# Changing an antibody Fv against an archaeal DUF35 domain-containing protein

Target, a DUF35 domain-containing protein from Archaea: MSGLPVIKSRKLEITYNIPISKTVRFWEGLKEGKILATRCRNCGKLHFPPAADCSQCYSSDMEWVELSGEGRLVTYTHVIVRPKSFQEEQPYTVGIAELKEGVKVLAWLTDVKRKDIKIGMELKMVPKQLPDGRIAYVFKPLTTRE

Starting Fv, with heavy (HC) and light (LC) chains each numbered sequentially: VH: EVQLVESGGGLVQPKGSLKLSCAASGFTFSDSIMNWVRQAPGKGLEWVARIMDKDSNYVTYYADSVKDRFTISRDDSQSMLYLQMNNLKTEDTAMYYCVRLLIFYWGQGTSVTVSS VL: DIQMTQSPASLSASVGETVTITCRASGNIRKGVAWFQQKQGKSPQLLVYNANNLKDGVPSRFSGSGSGTQYSLKINSLQPEDFGSYYCQHMTVESMTFGGGTKLEIK

Folding the sequences together gives this model.
């Protein structure tokens, strides 16, 4: 089961070992501010995370498509992580959202206080650069655009 | 065991309506892309319509020959696929098959005859 | 829209012969073709998908090949149960298209 997170003691660390030839376009898209998925050209099935082969018809004829990133929170859990330093840190929230396109996505939920998190709240999936320079994706509340 | 059982076929006059049903069992219906395919007597296969799965928002597609007359729909809680056929024409006479896209599992068909 | 032109429309052959059925697409379909067998009075059954992948349980005397716009189904050493009709098929997001069919009969 390559690509699954690896959890280590003392802190949660997620490490992905993803074949570059299959998924490099996804990570390049994140750097461009885009959330990309693959869609089967034969049956139309949308896949996130991106897949090289269709789960519905087994075709390898897949195209890249951009997702809106907009969706609603389906479920969440709070994770309390003891900081490596003696500084207290806010608990992390991990959520699953259903995007407008129908796919479900697991990501950290940011920019919202614990008390304000509600099932069904509108979210935007966005690229986020991590402190170590890597790029990932997170959810933030979808608010009226300014 | 995967099973697809069509029903609701019969004799109907031109410009009439008919609703076909397909009962599915033996697999997770809500995860499946479903199709209707028909075959006129002595003729080849003709695709009619597709309905996508739950995670694809149930998007529907139709062959040009049936567009605006036929409606594909599904009820995932009952594992049922439907085809509402309106304004029927003699050229709609065929055996109608319920087809699961994955590994193209076909039902046994239900016969529709459109005749005066 | 992709059109699928299947040939021949009918074919007579004896048990033990090898036959080939062809399907031409009106544009490049990138091996997106499936082959079906339909015995008289029965619903179609999948034989081959993605041009050359044999469905589990289908005898190895069946094989598919091709690329671009030209595809073939080959049946080696015909058996009595192989007589019937054969169809190629391609699909896109918005449609599904079958070839016109080939009726394979006993000579």
């Amino acid at each position: 089961m390559s690509g699954l997170p690896v959890i280590k003691s003392r802190k949660l660390e997620i490490t992905y070992n993803i074949p570059i030839s299959k998924t490099v376009r996804f990570w390049e898209g994140l750097k461009e501010g885009k959330i990309l998925a693959t869609r089967c050209r034969n049956c139309g099935k949308l896949h996130f995370p991106p897949a090289a082969d269709c789960s519905q018809c087994y075709s390898s004829d897949m195209e890249w498509v951009e997702l809106s990133g907009e969706g609603r929170l389906v479920t969440y859990t709070h994770v309390i992580v003891r900081p490596k330093s003696f500084q207290e840190e806010q608990p992390y929230t991990v959520g699953i959202a259903e995007l407008k396109e129908g796919v479900k996505v697991l990501a950290w939920l940011t920019d919202v206080k614990r008390k304000d998190i509600k099932i069904g709240m509108e979210l935007k999936m966005v690229p986020k650069q991590l402190p170590d320079g890597r790029i990932a994706y997170v959810f933030k509340p979808l608010t009226t655009r300014e | 065991e995967v099973q697809l059982v069509e029903s609701g076929g019969g004799l109907v006059q031109p410009k009439g309506s008919l609703k076909l049903s397909c009962a599915a069992s033996g697999f997770t219906f809500s995860d499946s892309i479903m199709n209707w395919v028909r075959q006129a007597p002595g003729k080849g296969l003709e695709w009619v319509a597709r309905i996508m799965d739950k995670d694809s928002n149930y998007v529907t597609y139709y062959a040009d020959s049936v567009k605006d007359r036929f409606t594909i729909s599904r009820d995932d809680s009952q594992s049922m696929l439907y085809l509402q056929m309106n304004n029927l024409k003699t050229e709609d006479t065929a055996m109608y098959y319920c087809v699961r896209l994955l590994i193209f599992y076909w039902g046994q068909g239900t016969s529709v005859t459109v005749s005066s | 829209d992709i059109q699928m032109t299947q040939s021949p429309a009918s074919l007579s052959a004896s048990v033990g012969e090898t036959v080939t059925i062809t399907c031409r697409a009106s544009g490049n379909i990138r091996k997106g073709v499936a082959w079906f067998q339909q015995k008289q009075g029965k619903s179609p059954q999948l034989l081959v998908y993605n041009a050359n992948n044999l469905k589990d349980g289908v005898p190895s005397r069946f094989s598919g090949s091709g690329s671009g716009t030209q595809y073939s189904l080959k049946i080696n050493s015909l058996q009595p149960e192989d007589f019937g009709s054969y169809y190629c098929q391609h699909m896109t997001v918005e449609s599904m298209t079958f070839g016109g069919g080939t009726k394979l009969e006993i000579k």

Every structure and effect described here comes from computer prediction, not measurement.

## Step 1: HC p.Asn57Gly

Q: How would you describe the impact of HC p.Asn57Gly on binding?

A: Negligible, by prediction, so the starting design remains the parent sequence. In CDR-H2, HC Asn57 hydrogen-bonds to the backbone of target Lys100 and Glu101, whereas glycine makes no lasting contact. Those bonds may be dispensable, or offset by a new one from the HC Ile33 backbone to target Gln56.

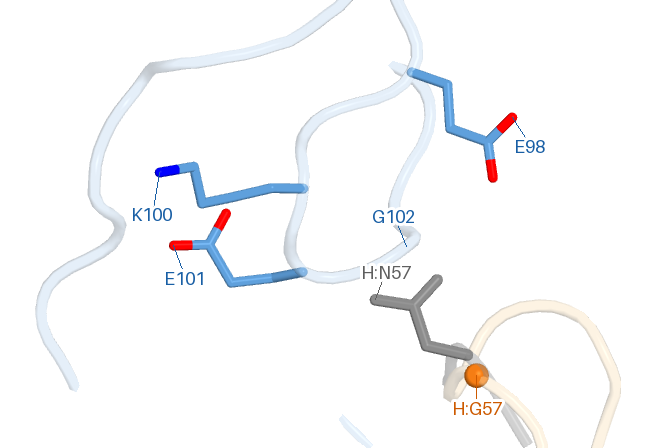
HC p.Asn57Gly near target Lys100 and Glu101, with the old side chain gray, the new orange and target residues blue. In every panel, a dashed line is a polar contact in that particular model; the text goes by what most predictions agree on, which may be fewer bonds.

## Step 2: HC p.Ser32Asp + HC p.Leu101Ile + LC p.Asn50Trp

Q: Is this combination harmful or helpful?

A: Very harmful, the prediction says, and it is discarded. In the parent sequence, HC Ser32 grazes target Gln56, HC Leu101 rests on target Cys43, and LC Asn50 hydrogen-bonds to the target Tyr58 backbone. The variant cannot be placed reliably, so contacts cannot single out a cause.

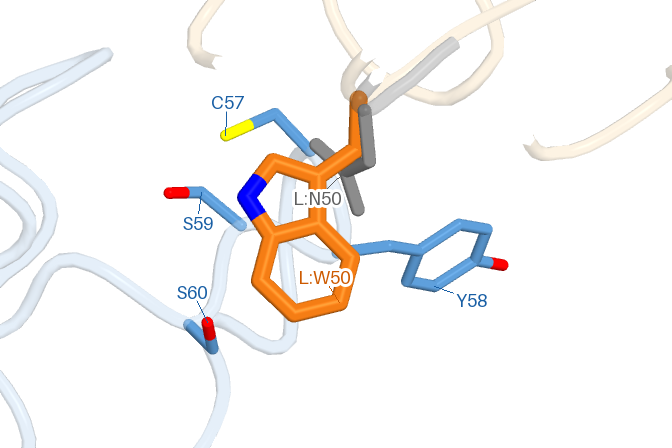
LC p.Asn50Trp near target Cys57, Tyr58 and Ser59.

## Step 3: HC p.Leu102Arg

Q: Up, down or flat: how does HC p.Leu102Arg affect binding?

A: Up, as modelled, and this becomes the parent sequence. The CDR-H3 leucine lies against target Gln56 and Tyr58, while arginine only brushes these and Ser55. The benefit may come through other residues: HC Leu101 now meets target Gln56, the HC Ile33 backbone bonds to that same glutamine, and LC Asn50 adds a bond to the target Cys57 backbone.

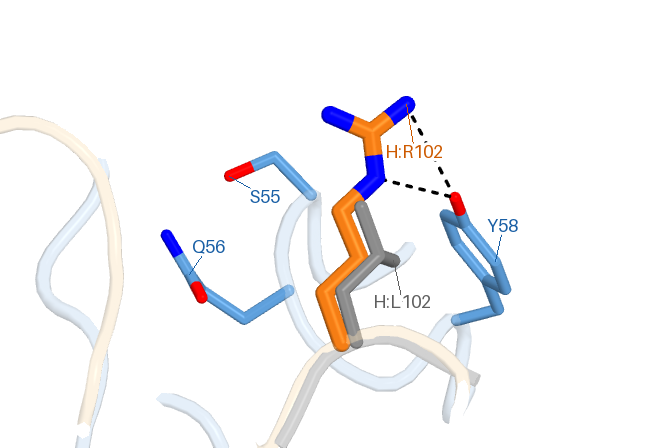
HC p.Leu102Arg near target Ser55, Gln56 and Tyr58.

## Step 4: HC p.Ser56Leu

Q: Does the HC p.Ser56Leu variant bind worse or better than the parent sequence?

A: Far worse, by prediction, so serine stays. Both residues only skim the target near Lys45, but the surrounding CDR-H2 contacts shift. HC Met52 and Asp53 lose their packing against target Gly44 and Lys45, and HC Ile33 loses its bond to target Gln56. HC Asp55 gains a salt bridge to target Lys45 but nears the like-charged target Glu98. The bulkier leucine probably unsettles the loop.

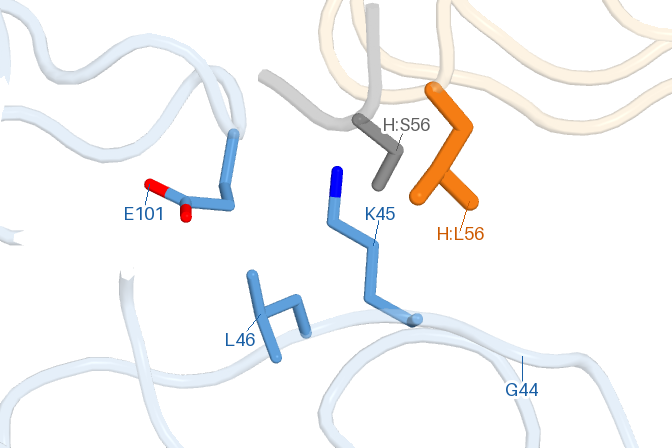
HC p.Ser56Leu near target Gly44, Lys45, Leu46 and Glu101.

## Step 5: LC p.Arg30Lys + LC p.Asn50Thr + LC p.His90Arg

Q: Should these changes go into the affinity-maturation round?

A: No; they are expected to undermine binding. LC Lys30 preserves the salt bridge to target Asp61, and LC Arg90 bonds to target Asn42, although LC Met91 loses its own bond there. LC Thr50 leans on target Tyr58 but lacks asparagine's two bonds to the target backbone. That loss is a plausible cause, though it is not isolated.

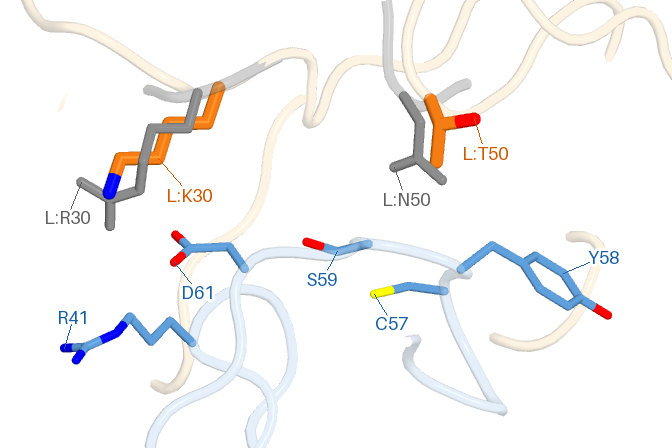
LC p.Arg30Lys + LC p.Asn50Thr near target Arg41, Tyr58 and Asp61.

## Step 6: LC p.Val93Ala

Q: What impact does LC p.Val93Ala have on binding?

A: Next to none is predicted, and valine stays. Alanine gives up CDR-L3 packing against target Arg41 and Gly44 but keeps the main-chain hydrogen bond with Arg41, which may matter more. Elsewhere, polar contacts are both gained and lost.

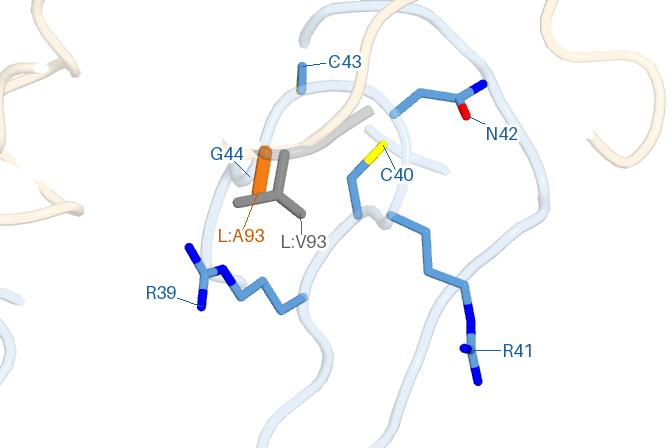
LC p.Val93Ala near target Arg41 and Gly44.

## Step 7: HC p.Lys54Arg

Q: Is HC p.Lys54Arg harmful or helpful?

A: Neither, as computed, so lysine stays. Either residue puts a positive CDR-H2 charge near target Lys104, presumably leaving any repulsion as it is.

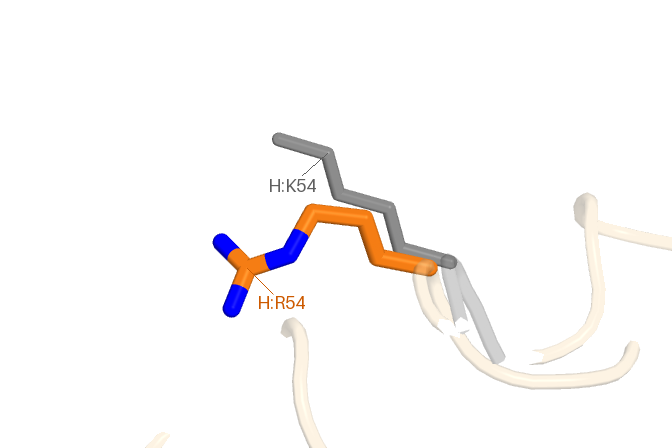
HC p.Lys54Arg, with no target residue near enough to draw.

## Step 8: HC p.Arg50Thr + HC p.Arg102Val + HC p.Ile103Val

Q: Up, down or flat: where do these changes send binding?

A: Sharply down, by prediction, and none is kept. In the parent sequence, HC Arg50 hydrogen-bonds to the target Cys43 backbone, while HC Arg102 and Ile103 lightly touch target Tyr58. Three shorter side chains may fail to reach, but without a trustworthy model of the complex this remains a guess.

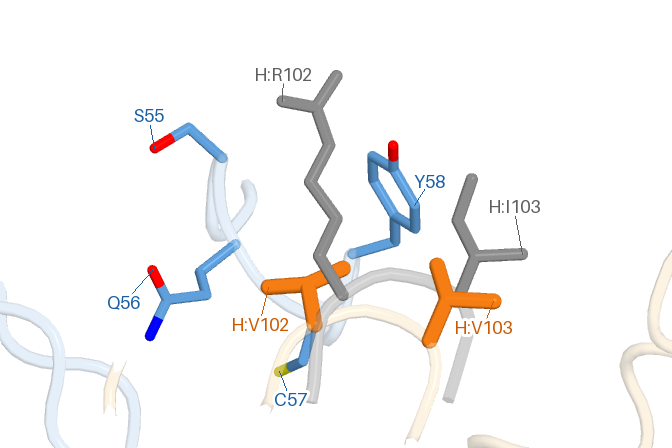
HC p.Arg102Val + HC p.Ile103Val near target Ser55, Gln56 and Tyr58.

## Step 9: HC p.Met52Gly + HC p.Asp53Val + LC p.Gly32Val

Q: Is this variant worse or better at binding than the parent sequence?

A: Much worse, as modelled, so it is dropped. Glycine removes the HC Met52 side chain that covers target Gly44, and valine cannot reproduce the HC Asp53 salt bridge to target Lys45. LC Val32 also adds bulk where glycine sits beside target Asn42. Any of these could contribute, and no dependable binding arrangement emerges.

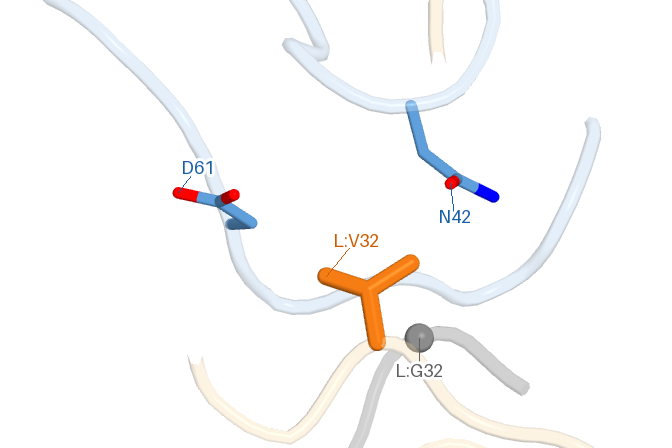
LC p.Gly32Val near target Asn42 and Asp61.

## Step 10: HC p.Ser32Glu + HC p.Met52Leu + HC p.Asn57Gly

Q: Should this trio go into the affinity-maturation round?

A: Yes; it is expected to boost binding, and all three join the parent sequence. HC Glu32, like serine, only grazes target Gln56, and HC Leu52 maintains the packing against target Gly44. HC Gly57 replaces asparagine's contacts with a main-chain bond to target Glu101, while HC Ser56 gains a bond to the target Leu46 backbone.

Glycine's flexibility may help CDR-H2 settle. However, it makes little difference alone in step 1, so the credit belongs to the set.

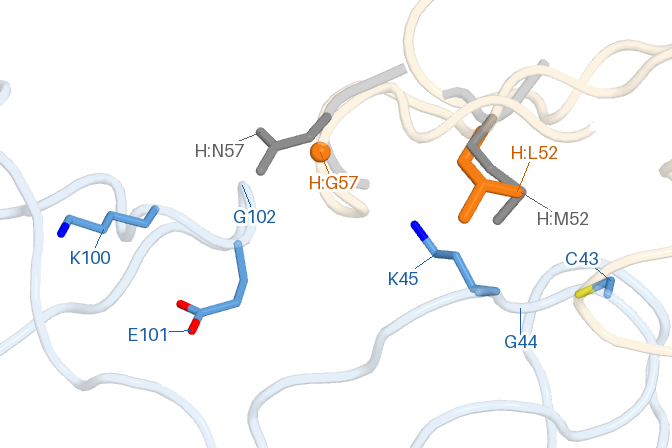
HC p.Asn57Gly + HC p.Met52Leu near target Gly44, Lys45 and Glu101.

## Step 11: LC p.Val93Ala

Q: How would you describe the impact of LC p.Val93Ala on this new parent sequence?

A: Negligible, the prediction suggests, and valine remains. Packing against target Arg39, Arg41 and Gly44 disappears, as do the bonds from LC Met91 and Thr92 to target Asn42. The main-chain bond with target Arg41 again survives, and valine's extra bulk appears optional.

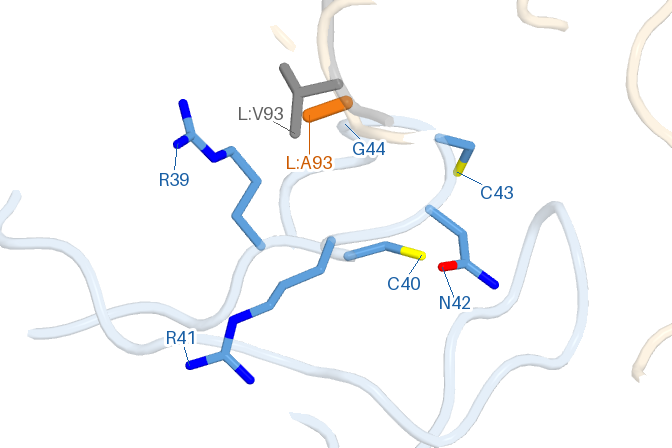
LC p.Val93Ala near target Arg39, Arg41 and Asn42.

## Step 12: LC p.Gly32Ser

Q: Does LC p.Gly32Ser harm or help?

A: Neither, as modelled, so glycine stays. The serine in CDR-L1 forms a hydrogen bond to target Asn42, but LC Met91 and Thr92 lose theirs to the same residue. It looks like an even exchange.

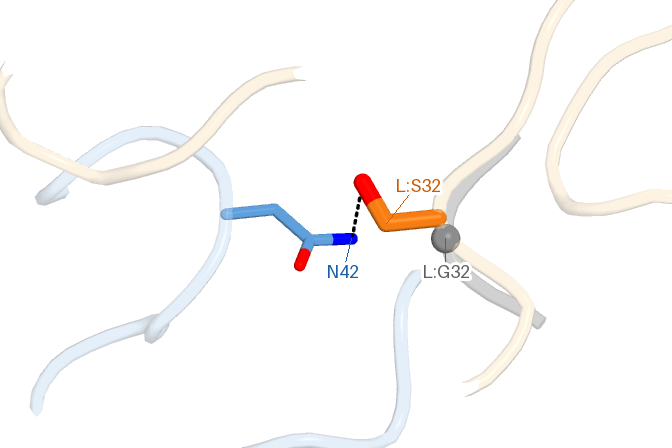
LC p.Gly32Ser near target Asn42.

## Step 13: HC p.Glu32Ser + HC p.Ile103Leu + LC p.Asn50Asp

Q: Up, down or flat: how does this set affect binding?

A: Far down, by prediction, and the parent sequence stands. HC residue 32 still brushes target Gln56, and HC residue 103 still lies against target Tyr58. LC Asp50, however, loses both bonds to the backbone of target Cys57 and Tyr58. Aspartate lacks asparagine's hydrogen-bond-donating amide, making it the leading suspect, though the other changes may contribute.

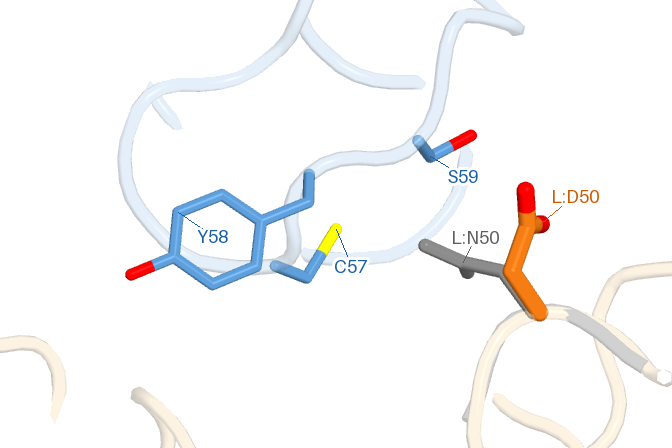
LC p.Asn50Asp near target Cys57, Tyr58 and Ser59.

## Step 14: HC p.Lys54Arg + HC p.Leu101Ile + LC p.Val93Ala

Q: Does this variant bind worse or better than the parent sequence?

A: They are predicted to be comparable, so nothing is adopted. HC Arg54 remains near target Lys104, and LC Ala93 keeps only its main-chain bond. HC Ile101 retains contact with target Cys43 but loses Gln56 and Cys57. Its tolerance here hints that the other two changes drive the decline in step 2.

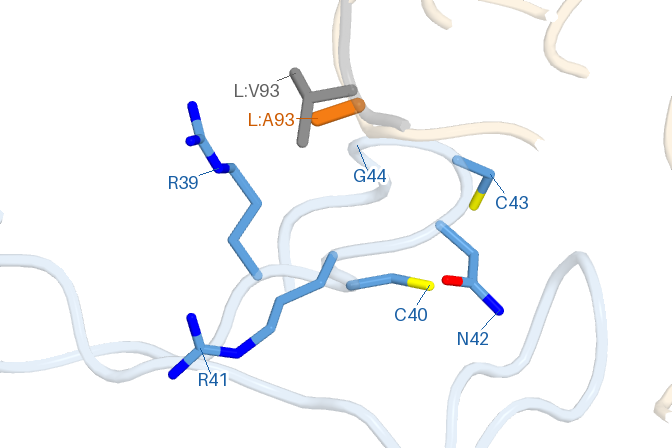
LC p.Val93Ala near target Arg39, Arg41 and Gly44.

## What this target wants from a binder

The best design carries HC p.Ser32Glu + HC p.Met52Leu + HC p.Asn57Gly + HC p.Leu102Arg. It is predicted to bind far better than the start, with moderate confidence in the modelled interface.

Its sequence: VH: EVQLVESGGGLVQPKGSLKLSCAASGFTFSDEIMNWVRQAPGKGLEWVARILDKDSGYVTYYADSVKDRFTISRDDSQSMLYLQMNNLKTEDTAMYYCVRLRIFYWGQGTSVTVSS VL: DIQMTQSPASLSASVGETVTITCRASGNIRKGVAWFQQKQGKSPQLLVYNANNLKDGVPSRFSGSGSGTQYSLKINSLQPEDFGSYYCQHMTVESMTFGGGTKLEIK

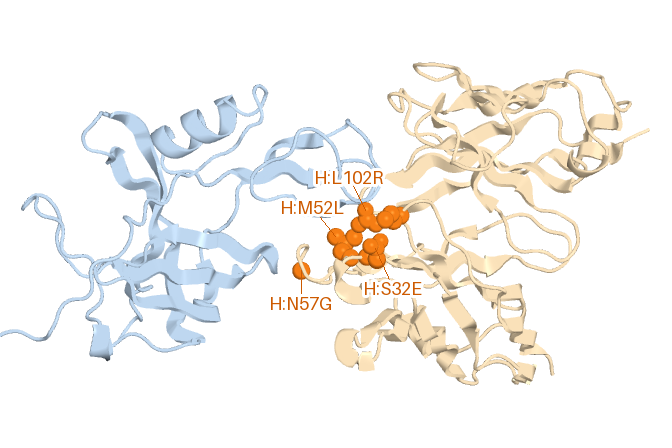
The final complex, with the target pale blue, the binder pale orange and side chains that differ from the start as orange spheres.

On the heavy chain, the predictions favor aliphatic side chains at 33, 52 and 101 against target Cys43, Gly44 and Gln56, and an acidic Asp53 facing target Lys45. They also favor small residues at HC 56 and 57, which bond to the target backbone. Arginine is preferred to leucine at HC 102, where in the final model it bonds to the target Ser55 backbone.

On the light chain, they favor the Asn50 amide against the backbone of target Cys57 and Tyr58. LC Tyr49 and HC Ile103 supply nonpolar contact with that tyrosine, a positive LC residue 30 pairs with target Asp61, and the CDR-L3 main chain holds target Arg41 and Asn42. Conservative changes at HC 54, LC 32 and LC 93 appear tolerated.

The predictions argue against leucine's bulk at HC 56. Less certainly, because these changes come only in groups, they discourage replacing LC Asn50, shortening HC Arg50 and Arg102, or stripping away the packing and charge at HC 52 and 53.